# Side-chain changes in a nanobody against a DUF3291 protein

A glutamate projecting from a helix near the C-terminus marked the middle of the site on the target, a DUF3291 domain-containing protein from Alphaproteobacteria. The starting nanobody met this residue with CDR2 and also covered a nonpolar stretch of alanine, leucine and isoleucine farther along the chain. All structures and binding effects described here were computed, not measured.

Target sequence: MQSHHLAVYTFNQFIAPYQSESIRGFRDAEPGAFAEMDRASGFIARSGYEGEEGPMSWGPQVFPKCWENSNGDGWAPSTLSVWETIEALMAATYHGHHGDAYRQGSKWHLARHGVPEYVLWWVPAGHQPDWTEAVGRFEDLMDNGPNDRAFSFKKAFAPDGQAVKPDAARVKAIARENQALADIA

Starting binder: QVQLVESGGGSVQAGGSLRLSCAASGYTEGILVIAWFRQAPGKGDERVAVIATFSGSANYADSVKGRFTISQDNAKNTVYLQMNSLKPEDTALYYCASVTLLPNGQTEKNWGQGTQVTVSS

Mutations always refer to the binder. Each variant was made from, and compared with, the best design up to that point, called the reference.

## 1. V33K

Carrying V33K, the binder was predicted to interact far more weakly than the starting design. The CDR1 valine had rested on target A180, L181 and I184, whereas the lysine variant could not be placed reliably. Burying a charge against this nonpolar patch was probably costly, and V33 was retained.

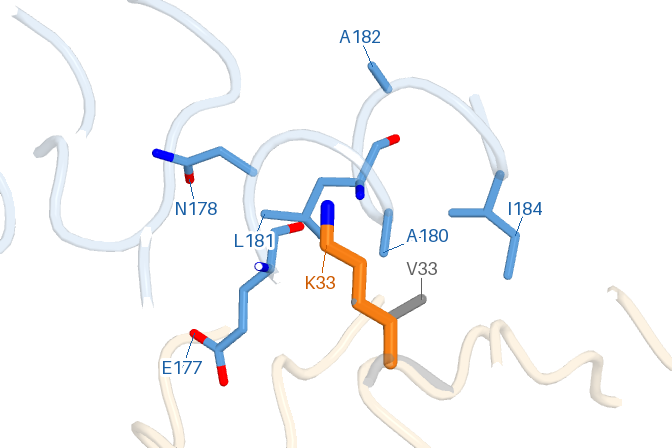
V33K laid onto the earlier design's pose near target A180, L181 and I184, with the old side chain gray, the new one orange and target residues blue. Throughout, dashed lines are the polar contacts of just the one model drawn; some don't hold up in repeat predictions, and the text doesn't count them.

## 2. A52F/T53A

The predicted consequence of A52F/T53A was a gain in binding. In CDR2, A52 had touched only target E177, while F52 also reached A40, S41 and L181, spanning the helix and a neighbouring loop. Binder T53 had grazed E177, and A53 made a backbone hydrogen bond to it.

Elsewhere, binder S57 gained a hydrogen bond to target E84, and framework R47 settled against target L181, though close to the like charge of target R39. Binder V33 and A35 lost their packing against target I184. The ring's wider reach plausibly helped, but neither mutation was tested alone. This variant became the reference.

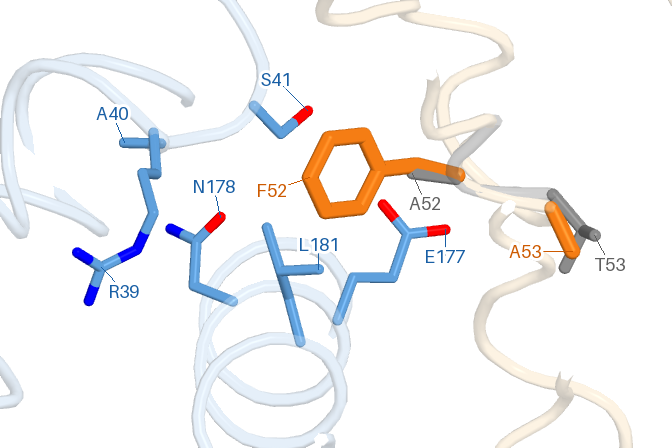
A52F/T53A with target A40, S41, E177 and L181.

## 3. F52E

The F52E variant's modelled grip on the target was far looser than before. The ring that had lain against target A40, S41, E177 and L181 was gone, and no dependable binding mode emerged. A carboxylate would probably be repelled by E177 and poorly solvated beside L181. F52 was kept.

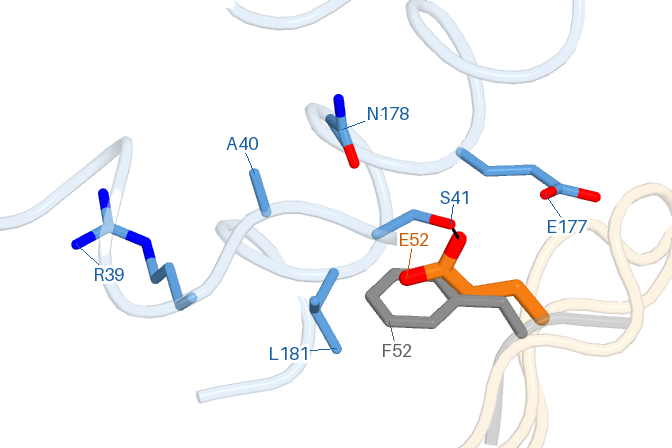
F52E with target A40, S41, E177 and L181.

## 4. L101F

In the L101F variant, the binder's predicted hold was essentially unchanged. Leucine and phenylalanine at this CDR3 position both leaned on target R176, so the ring apparently found no additional partner. The reference kept L101.

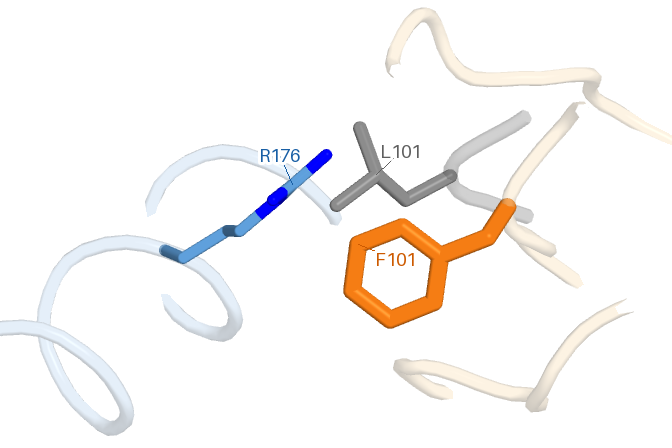
L101F beside target R176.

## 5. F52V/F54R

Against the target, the F52V/F54R form was predicted to perform worse than the reference. V52 still touched target E177 and L181 but fell short of A40 and S41. Also in CDR2, F54 had covered target R170, A173, I174 and E177. R54 kept only the last two, with a salt bridge to E177 in place of a backbone hydrogen bond.

Binder V33 and A35 regained target I184, while binder R47 moved away from target R39 and L181, and binder S55 lost its hydrogen bond to target S41. The salt bridge seemingly did not repay the reduced contact with the target loop, although the two mutations were not separated. Neither was adopted.

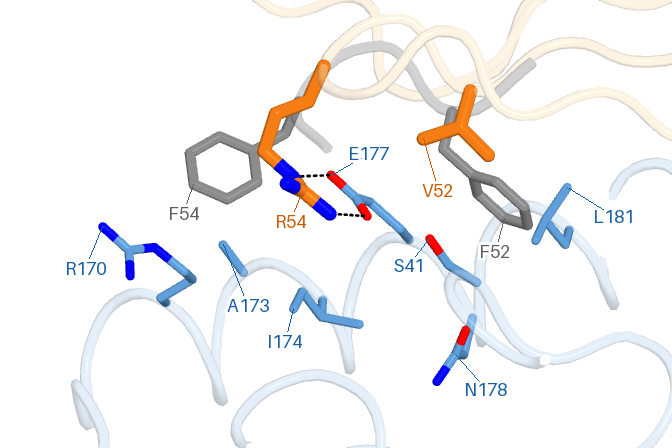
F52V/F54R with target S41, R170, I174, E177 and L181.

## 6. S55D/N59K

Here S55D/N59K sharply lowered predicted binding. In the reference CDR2, S55 had hydrogen-bonded to target S41 and E177, and N59 to the backbone of target R39. The variant's position on the target was uncertain. Each mutation could have brought like charges together, aspartate near E177 and lysine near R39, and both were discarded.

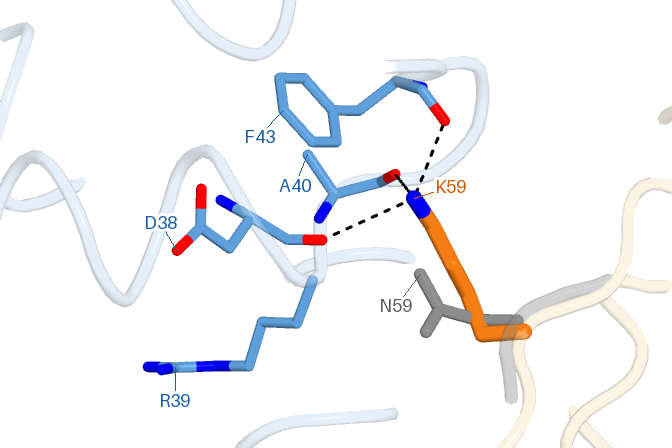
N59K with target D38, R39, A40 and F43.

## 7. V99F

With V99F, the binder formed a far weaker computed interaction than the reference did. The CDR3 valine and its replacement both lay against target A180 and I184, so the contacts did not explain the loss. The ring may have been too bulky for a close approach. V99 stayed.

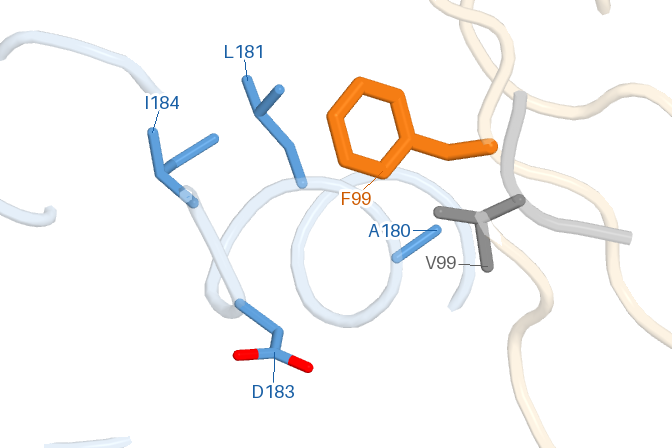
V99F with target A180, L181, D183 and I184.

## 8. S57R

For complex formation, S57R meant a large predicted loss. The CDR2 serine had touched target S41 and hydrogen-bonded to target E84. Although arginine might have paired with that glutamate, no convincing complex was obtained. Its long, charged side chain perhaps could not reach a geometry that repaid desolvation, and the mutation was dropped.

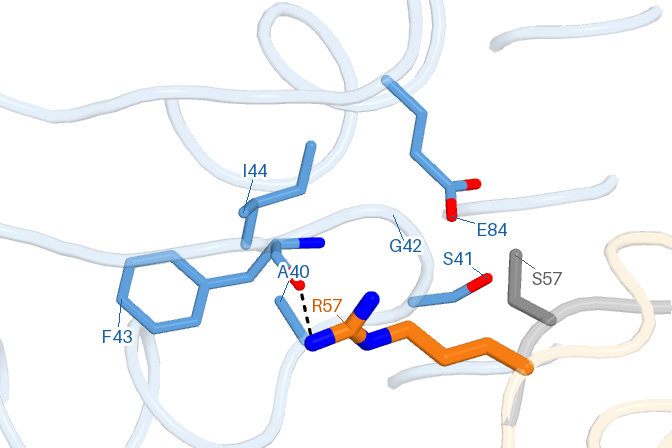
S57R with target S41, G42 and E84.

## 9. S55R/V99Y

The S55R/V99Y variant's grip was predicted to be much looser, and its placement was unresolved. It replaced both the serine bonded to target S41 and E177 and the valine seated on target A180 and I184. Tyrosine may have shared the difficulty of phenylalanine at position 99, and arginine may have crowded the serine's site. Neither was carried forward.

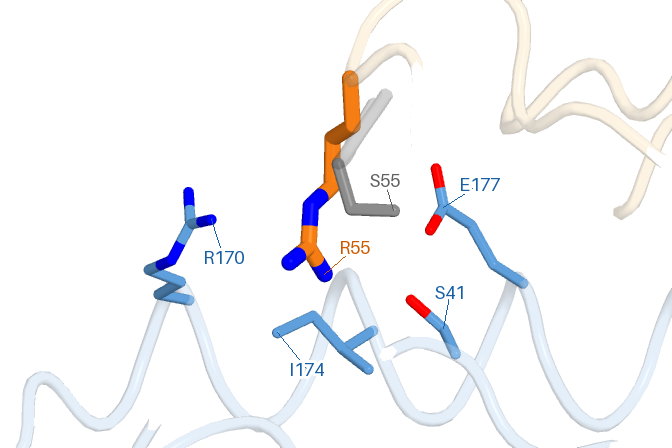
S55R laid onto the earlier design's pose, with target S41, R170, I174 and E177.

## 10. F54V

In the F54V variant, the modelled hold on the target stayed about the same. Valine gave up target R170 and I174 but preserved packing on A173 and E177, along with the backbone hydrogen bond to E177. The ring's extra reach therefore appeared to contribute little. With no clear gain, F54 remained.

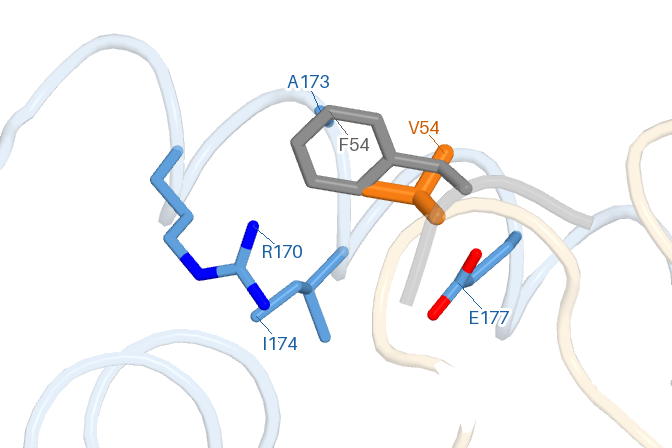
F54V with target R170, A173, I174 and E177.

## 11. F52Q

The F52Q form performed far worse than the reference in the prediction. Glutamine touched target E177 and added a hydrogen bond to N178, but lost A40, S41 and L181. Binder R47 exchanged packing on L181 for a hydrogen bond to its backbone, binder V33 recovered target I184, and binder S57 lost its bond to target E84.

This single mutation suggested that the F52 ring mattered in itself and that new hydrogen bonds were a poor substitute for its packing. The reference was unchanged.

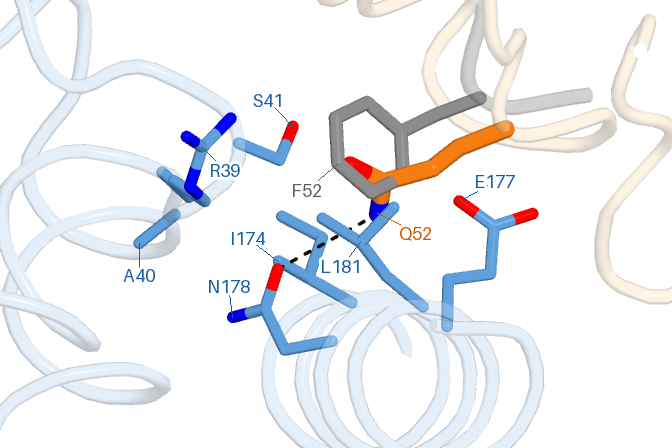
F52Q with target A40, S41, E177, N178 and L181.

## 12. S55V

Here S55V greatly reduced computed binding. Valine kept the backbone hydrogen bond to target E177 and touched I174, but lacked the hydroxyl that had bonded to target S41 and E177. Nearby, binder S57 lost contact with target S41 and E84. The serine, which was retained, probably helped fasten CDR2 between the target's loop and helix.

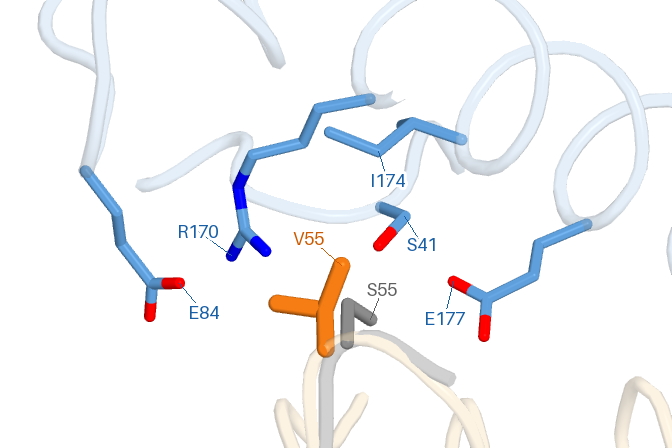
S55V with target S41, E84, I174 and E177.

## 13. F52L/L101P

Carrying F52L/L101P, the binder was expected to interact far more weakly than the reference, and it adopted no trustworthy pose. Leucine may not have spanned target A40, S41, E177 and L181 as the ring had, and proline may have distorted CDR3 where L101 had met target R176. Either could have been responsible, and both were set aside.

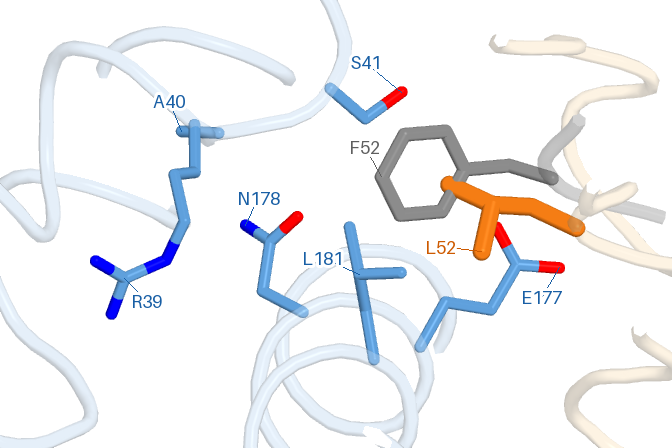
F52L with target A40, S41, E177 and L181.

## 14. A35V/F52E

The computed effect of A35V/F52E was a large loss of binding, with no reliable complex. A35 in CDR1 had only brushed target I184, whereas F52 had bridged the target's loop and helix. Because F52E alone had already caused a large loss, little could be learned about A35V. The pair was rejected.

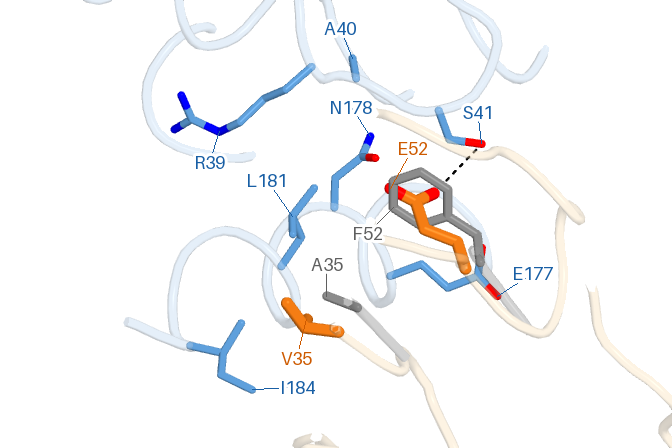
A35V/F52E with target A40, S41, E177, L181 and I184.

## 15. V50R/S57N

The V50R/S57N variant's predicted grip was far looser than that of the reference, and its orientation remained uncertain. In CDR2, V50 had rested on target L181, while S57 had engaged target S41 and E84. A charge against the leucine was a plausible cause, but the asparagine could not be excluded. Neither mutation was kept.

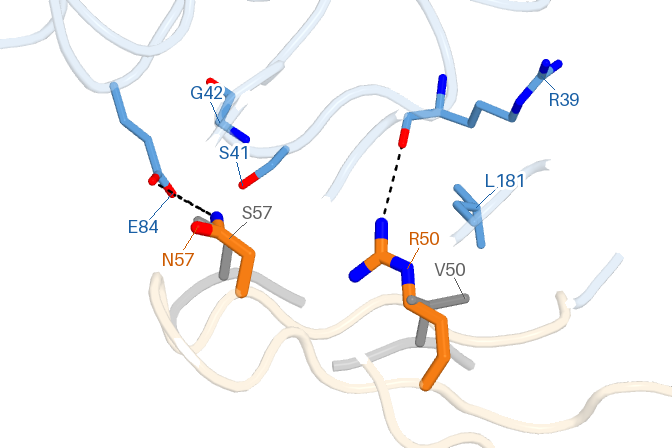
V50R/S57N with target R39, S41, E84 and L181.

## 16. S57F

In the S57F variant, the binder's predicted hold was stronger. Phenylalanine gave up the serine's hydrogen bond to target E84 and instead lay across target S41, G42 and E84, while binder F54 ceased packing on target E177. Glycine leaves the backbone accessible, which may have suited a flat, uncharged ring better than serine or arginine. This variant became the reference.

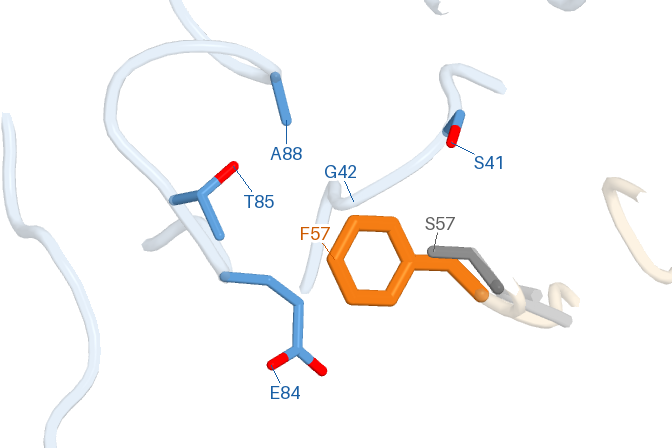
S57F with target S41, G42, E84, T85 and A88.

## The resulting design

The best design carried A52F/T53A/S57F. It was predicted to bind far better than the starting nanobody, and its interface was modelled with confidence.

Final binder: QVQLVESGGGSVQAGGSLRLSCAASGYTEGILVIAWFRQAPGKGDERVAVIFAFSGFANYADSVKGRFTISQDNAKNTVYLQMNSLKPEDTALYYCASVTLLPNGQTEKNWGQGTQVTVSS

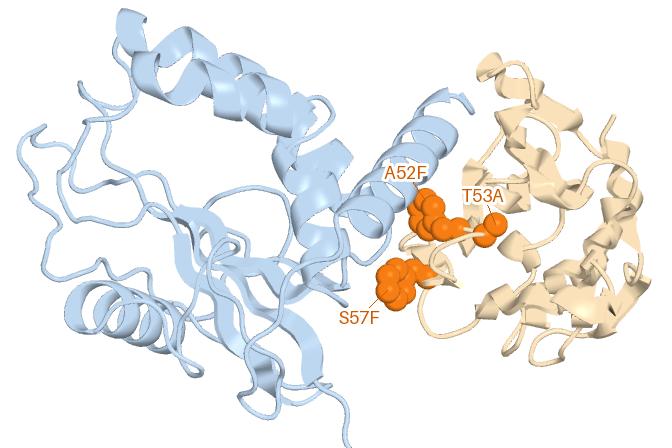
The whole final complex, with the target pale blue, the binder pale orange and the side chains changed by A52F/T53A/S57F as orange spheres.

## What the target wanted from a binder

The predictions favored a CDR2 with two aromatic rings flanking a small hydrogen-bonding residue. Binder F52 bridged target A40 and S41 to E177 and L181, binder F57 covered target S41, G42 and E84, and the hydroxyl of binder S55 linked target S41 and E177. Binder N59 added hydrogen bonds to the backbone of target R39 and A40, though it was never varied alone.

Against the nonpolar target patch of A180, L181 and I184, the predictions favored keeping compact hydrophobic residues: valine at binder positions 33 and 99 and, less certainly, 50. Binder positions 54 and 101 were more permissive, accepting valine and phenylalanine, respectively, with little change.

The changes to avoid were a charge at binder position 33, a polar or acidic residue at 52, loss of the hydroxyl at 55, arginine at 57 and an aromatic ring at 99. Although the site contained several charged residues, every variant that introduced a charge was predicted to bind less well. The modelled gains came with broader packing on the target's loops while the S55 hydrogen bonds stayed intact.